# Substitutions in a nanobody against an Algoriphagus PIN domain protein

The surface covered by this nanobody was a largely hydrophobic patch, formed where two strands, the ends of two helices and neighbouring loops met near the target's C-terminal tail. The target was a putative nucleic acid-binding protein from Algoriphagus that contains a PIN domain. Plausible as they may seem, all structures and binding effects here were computed, not measured.

Target sequence: MVKIFLDTNVILDLLGKREPFYEDAKLFLNLHSNGLARLQIAESSLGNLYYLAFNVYKLEYSEFTLSEFITVCDILSAGKEVIYKSLNSNFKDKEDALQYYTALVNRCDFLITRDKKDFKYADEIPVISPKEFFAN

Starting nanobody: QVQLVESGGGLVQAGGSLRLSCAASGSIFGVVFLGWYRQAPGKQRDFLAVIDIDGNTLYADSVKGRFTISRDNAKNTAYLQMNSLKVEDTAVYYCAAMQLRRRIDRYWGQGTQVTVSS

Predicted complex (target, then binder):
């Protein structure tokens, strides 16, 4: 079963129903529910997701929506080694580095992001957009 | 390199059925998904169905219940059984493969025309 890592912005597109990106983002839930993939999220991303969902977008029924989403995801741990690699990386945004190295250590098959250039130093797992993944 | 060859397209009356085939050949190790798309004149390409190596499937809502994707792993062939065809199903139908090795590669067949007449 394919392990698909979702970056924070793709998750926000899904939870916030942010068009036009929502249409491709929701297909990952369909892949999971039909047994084609496992969805992966970094534990380290949850703080940012809480802040954005509750304070920035103020999503209706945010606690319920986020709880349902977490139910369908594997939550991946970073650990000290991953944190050390991320801080020593060439990534401009160290939070992006933390996501990438979390995905790498947990052997994810894909890293999904709309902003591939933010992950230009990620050369050990394929980085692809939702649109490219679904060929839309 | 993965090569995909579609067959089974043609002219059919509304309410009829067709079965499309997609034979995959070449360096097929690491192909994780086989799928079907279609493109009507003047429209963007639409996803229809996908199947993984274990036989798990996903369908677009527009064709769920009418179309069935299947595969024969011994022949490296995917099939799209299309039932209850409508004029709106008229399009060029494309087979696609997603291969995961060191990178992602996506391959397309050349397409097969399906025309549904009323």

Numbering runs sequentially along each chain and follows no antibody scheme. At the start, the binder's CDR1 lay against target V2 and L36, and its CDR2 against the stretch from N30 to L36. CDR3 covered target F110, P126 and I128 and, together with the framework, reached the tail. Each step altered the template, meaning the best design so far, and was compared with it.

## Step 1: V32G

Binder V32, in CDR1, only grazed target V2. The V32G variant was predicted to be far less able to bind. No reliable pose emerged, and the template stood. Glycine removes the side chain and loosens the backbone, so valine may have helped to shape the loop.

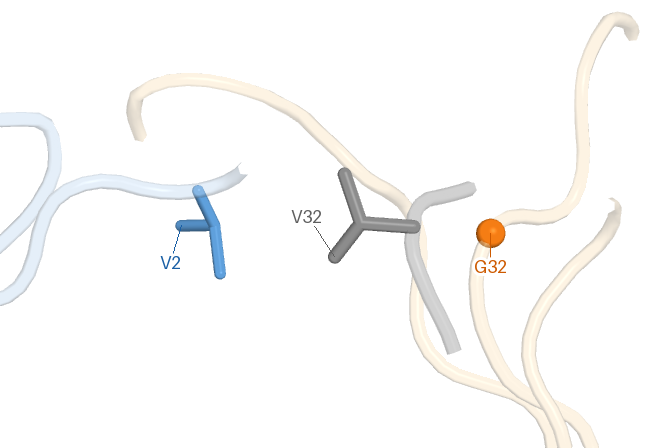
V32G beside target V2, with the old side chain gray, the new one orange and target residues blue, as in all close-ups. Only one of the repeated predictions is pictured each time, with dashes for its possible hydrogen bonds; only those that persist from model to model count as bonds in the text.

## Step 2: V32M

The same valine, lightly touching target V2, was next replaced by methionine. Predicted binding went down, and the substitution was dropped. M32 did pack against V2, so a closer contact was not enough. Taken with glycine, this suggested that the loop preferred a stiffer, β-branched residue here.

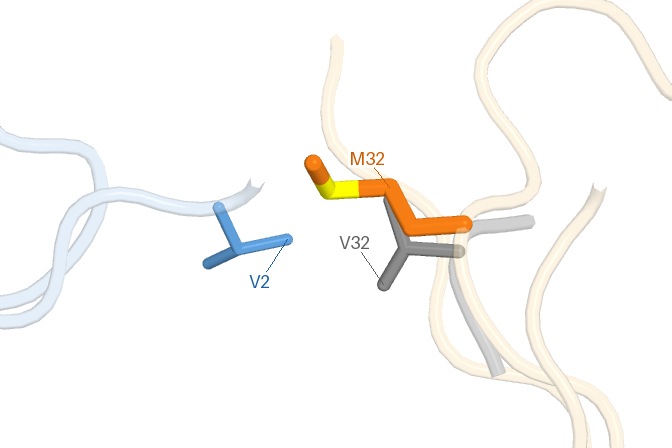
V32M beside target V2.

## Step 3: F33R

Binder F33, in CDR1, rested on target V2 and L36. With F33R, the computed verdict was severe impairment. The variant could not be placed with confidence and was discarded. Arginine probably brought a charge among hydrocarbon side chains that could not compensate for its lost water.

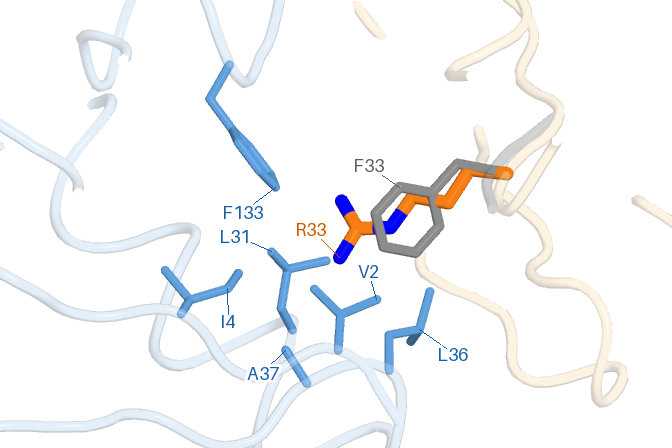
F33R, overlaid on the template's pose, among target V2, I4, L31, L36 and F133.

## Step 4: F33M, D52N and R106Y

Besides F33 on target V2 and L36, this step changed CDR2's D52, which brushed target G35 and L36, and CDR3's R106, which hydrogen-bonded to the backbone of target E132 and F133 and lay against A135. Predicted binding was greatly diminished, and the template was retained. No dependable complex was obtained. Losing the ring or the arginine's hydrogen bonds could have mattered, but the effects were inseparable.

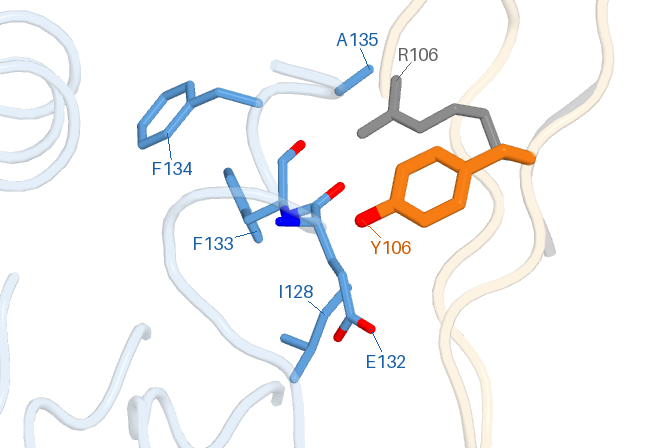
R106Y, overlaid on the template's pose, near target I128 and E132 to A135.

## Step 5: T57A

Binder T57, in CDR2, made only glancing contact with target N34 and L36. The modelled outcome of T57A was an improvement, and the variant became the template. A57 touched the same residues just as lightly, so the contacts did not explain the gain.

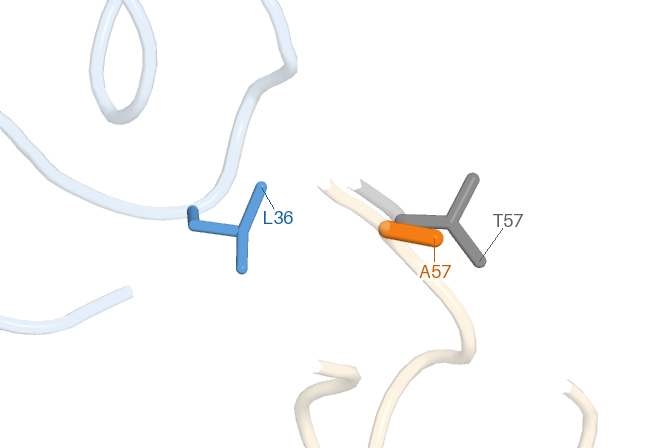
T57A beside target L36.

## Step 6: I28T

Binder I28, in CDR1, had no lasting contact with the target. The I28T variant was predicted to perform on par with the template and was not adopted. T28 also stayed clear of the target, which probably explained why a more polar residue made little difference.

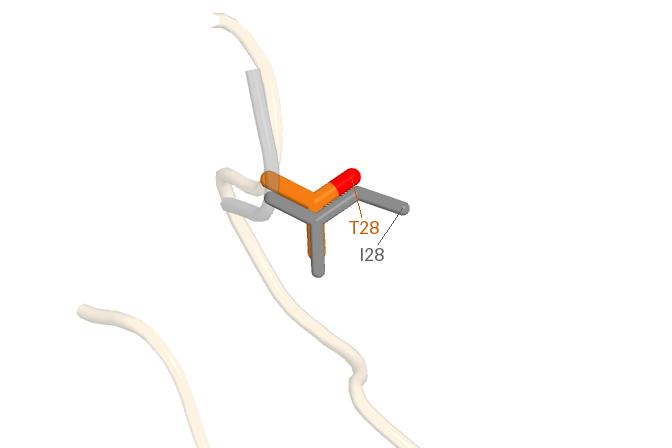
I28T, with no target residue close enough to be drawn.

## Step 7: R106I

Binder R106, hydrogen-bonded to the backbone of target E132 and F133 and resting on A135, was now changed alone. R106I was expected to leave the nanobody much less able to bind. Its pose was uncertain, and arginine stayed. Backbone carbonyls at the end of a helix readily accept hydrogen bonds from arginine, whereas an isoleucine side chain donates none, a likely reason for the loss.

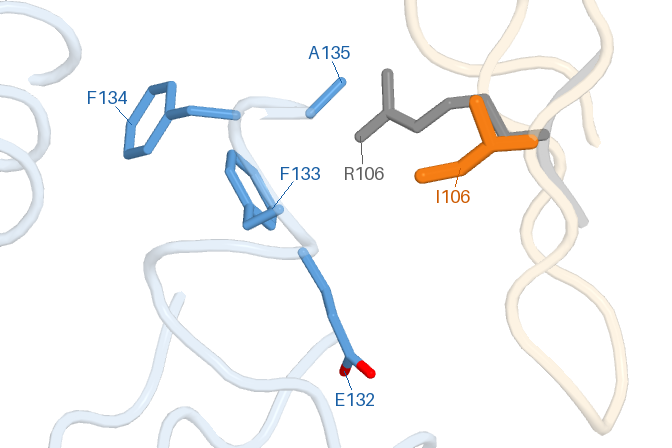
R106I near target E132, F133, F134 and A135.

## Step 8: M98L

Binder M98, in CDR3, packed against target F110 and F133. With M98L, predicted binding stayed about the same, and the template was unchanged. L98 kept the contact with F133 but not with F110. Either medium-sized hydrophobic side chain apparently suited this aromatic spot.

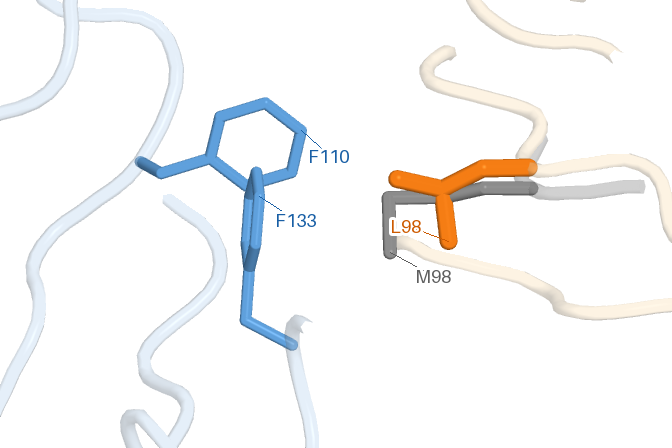
M98L beside target F110 and F133.

## Step 9: F33K, R103I and R106M

Binder F33 sat on target V2 and L36, R103 in CDR3 skimmed target P126, and R106 held the backbone of target E132 and F133. The computed verdict on replacing all three was heavy impairment. The variant found no convincing pose and was set aside. It put a charge at position 33 and removed the donors at 106, echoing steps 3 and 7, so it said little about R103I.

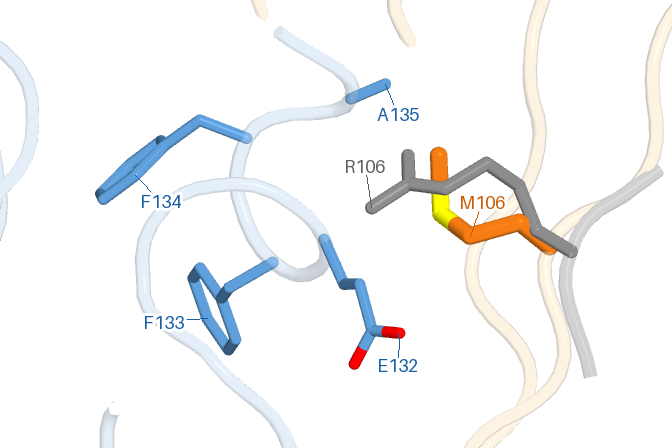
R106M, overlaid on the template's pose, near target E132 to A135.

## Step 10: L58T, R102W and I104M

Binder L58, in CDR2, lay on target N30 and L31. In CDR3, R102 grazed target P126, while I104 covered F110, P126 and I128. Modelled binding was sharply reduced by the three substitutions, and none was kept. No trustworthy pose remained. The smaller, polar threonine may have covered the target helix poorly, though either CDR3 change could also have been responsible.

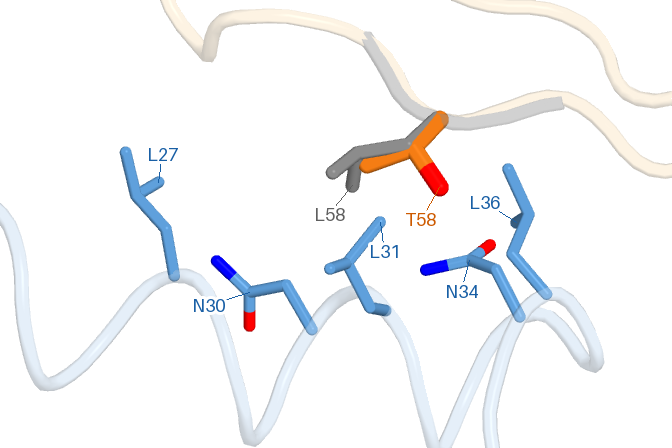
L58T, overlaid on the template's pose, near target L27, N30, L31, N34 and L36.

## Step 11: V32I, M98L and I104Y

In this template, binder V32 packed on target V2, M98 on target F110 and F133, and I104 on target F110, P126 and I128. The predicted outcome was an improvement, and all three substitutions were carried forward.

I32 now reached F110, L98 rested on F133, and Y104 kept the partners of the isoleucine it replaced. Isoleucine at 32 preserved β-branching while adding reach, and tyrosine offered a broad ring to a hydrophobic patch. Since M98L alone had been neutral, the other two were the likelier contributors, but neither was tested singly.

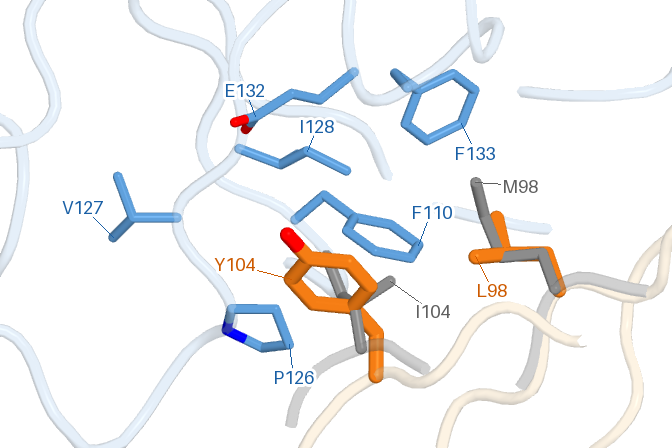
I104Y and M98L near target F110, P126, I128 and F133.

## Step 12: R103E

Binder R103 lay at the edge of the interface, just touching target P126. The R103E variant was computed to perform about as well as the template and was not taken up. E103 made the same faint contact, suggesting that the sign of the charge mattered little here.

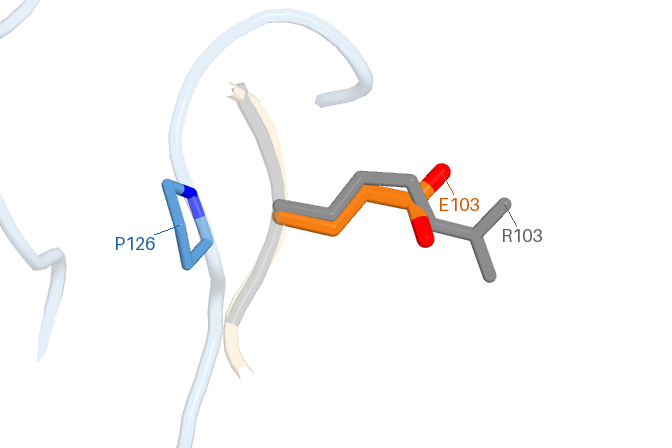
R103E beside target P126.

## Step 13: R103V

The same arginine, still skimming target P126, was changed to valine. R103V was predicted to leave the nanobody better able to bind, and it entered the template.

V103 itself hardly touched P126, but contacts shifted elsewhere. Binder F33 gained target F134, and framework R45 met target N136 through packing and a backbone hydrogen bond. Binder Y37 and W108 lost target A135, and D52 no longer packed on target L36. Valine may have acted indirectly, by altering CDR3's shape and the seating of the target's tail.

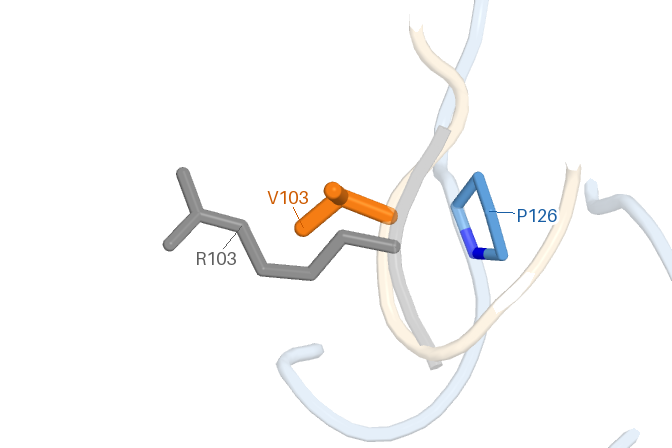
R103V beside target P126.

## Step 14: D52W, V103Y and Y104L

Binder D52 lightly touched target G35 and L36, and V103 grazed target P126. Y104 covered target F110, P126, I128 and by now F133, to whose backbone it also hydrogen-bonded. Predicted binding fell steeply with these substitutions, and the template stood. The complex could not be modelled reliably. Crowding by the new rings or loss of the tyrosine at 104 were both possible causes.

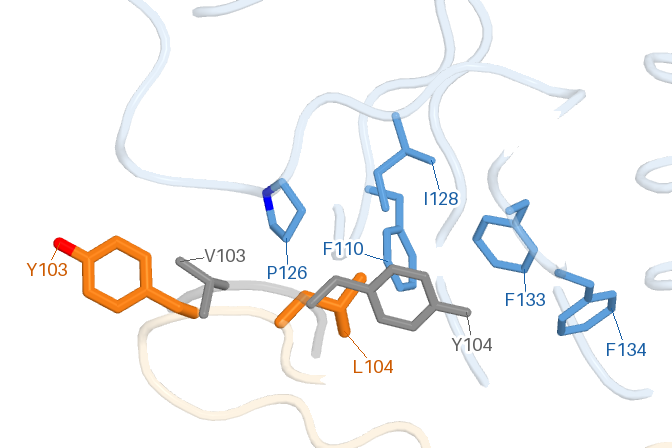
Y104L and V103Y, overlaid on the template's pose, near target F110, P126, I128, F133 and F134.

## Step 15: L100R

Binder L100, in CDR3, packed against target D109, F110 and P126. For L100R, the modelled verdict was major impairment, so leucine remained.

R100 formed a salt bridge with D109 but lost F110 and P126. Elsewhere, binder F33 exchanged target F134 for V2 and R45 released target N136, while Y37 and L98 regained target A135 and F133, respectively. An exposed ion pair competes with water, and it probably could not repay the lost hydrophobic packing.

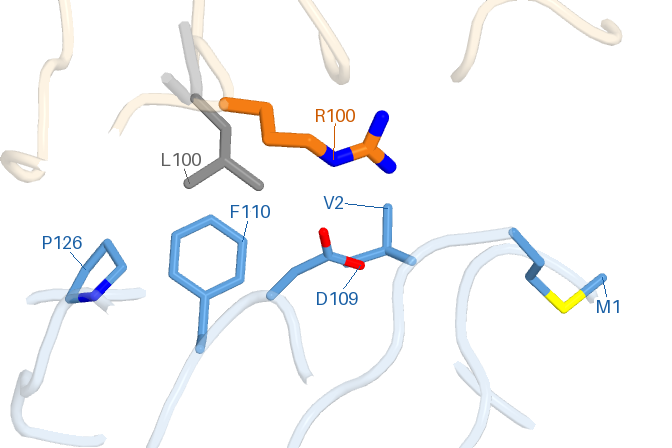
L100R near target V2, D109, F110 and P126.

## Step 16: L34M, A57T and Y104L

Binder L34, in CDR1, made no steady target contact, and A57 brushed target N34 and L36. Y104 covered the patch around target F110 and hydrogen-bonded to the backbone of F133. Predicted binding was strongly diminished by the combination, which was discarded.

M34 stayed off the target and T57 remained marginal. L104 kept F110, P126 and I128 but lost both the packing and the hydrogen bond with F133, and the surrounding contacts shifted as in step 15. That loss was a plausible cause, though the variant also reversed the favorable T57A.

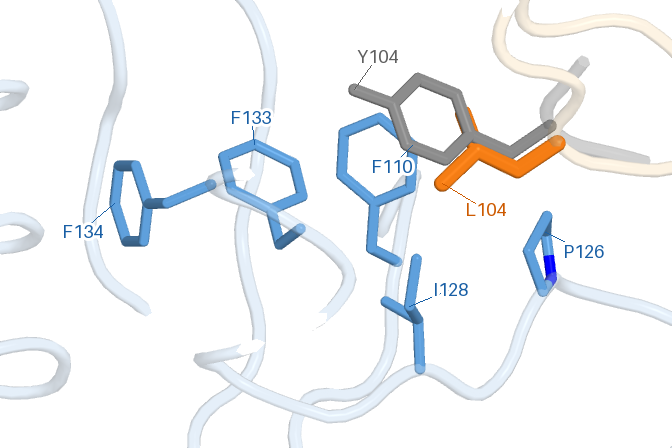
Y104L near target F110, P126, I128, F133 and F134.

## The resulting design

The best design overall came from step 13 and carried V32I, T57A, M98L, R103V and I104Y. It was predicted to bind far better than the starting nanobody, with a confidently modelled interface.

Final nanobody: QVQLVESGGGLVQAGGSLRLSCAASGSIFGVIFLGWYRQAPGKQRDFLAVIDIDGNALYADSVKGRFTISRDNAKNTAYLQMNSLKVEDTAVYYCAALQLRRVYDRYWGQGTQVTVSS

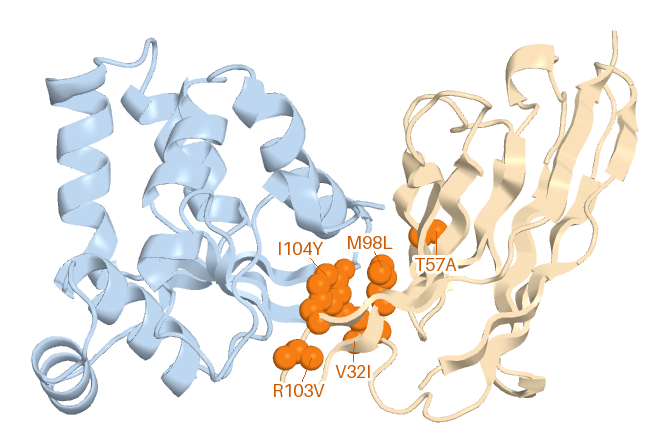
The whole final complex, with the target pale blue, the binder pale orange and side chains that differ from the start as orange spheres.

## What this target wants from a binder

The predictions favored hydrophobic cover over most of the site. That meant a β-branched residue at binder position 32 against target V2 and F110, phenylalanine at 33 against target L36, F133 and F134, and leucine at 100 against target F110 and P126. Position 98 accepted methionine or leucine. Tyrosine at 104 and leucine at 58 also sat well, although those positions were only varied in combinations.

Polar contacts mainly addressed the target's backbone. Binder R106 bonded to E132, F133 and A135, Y104 to F133, Y37 to F134 and N56 to G35, and among these the arginine had the most direct support. The framework helped hold the tail, with F47 on target F134 and Q44, R45 and W108 around target N136. At the rim, the predictions preferred alanine at 57 and valine at 103, for reasons their own contacts did not reveal.

They disfavored glycine or methionine at 32, removal of the arginine at 106, and positive charge at 33 or 100, even where that charge gained a salt bridge.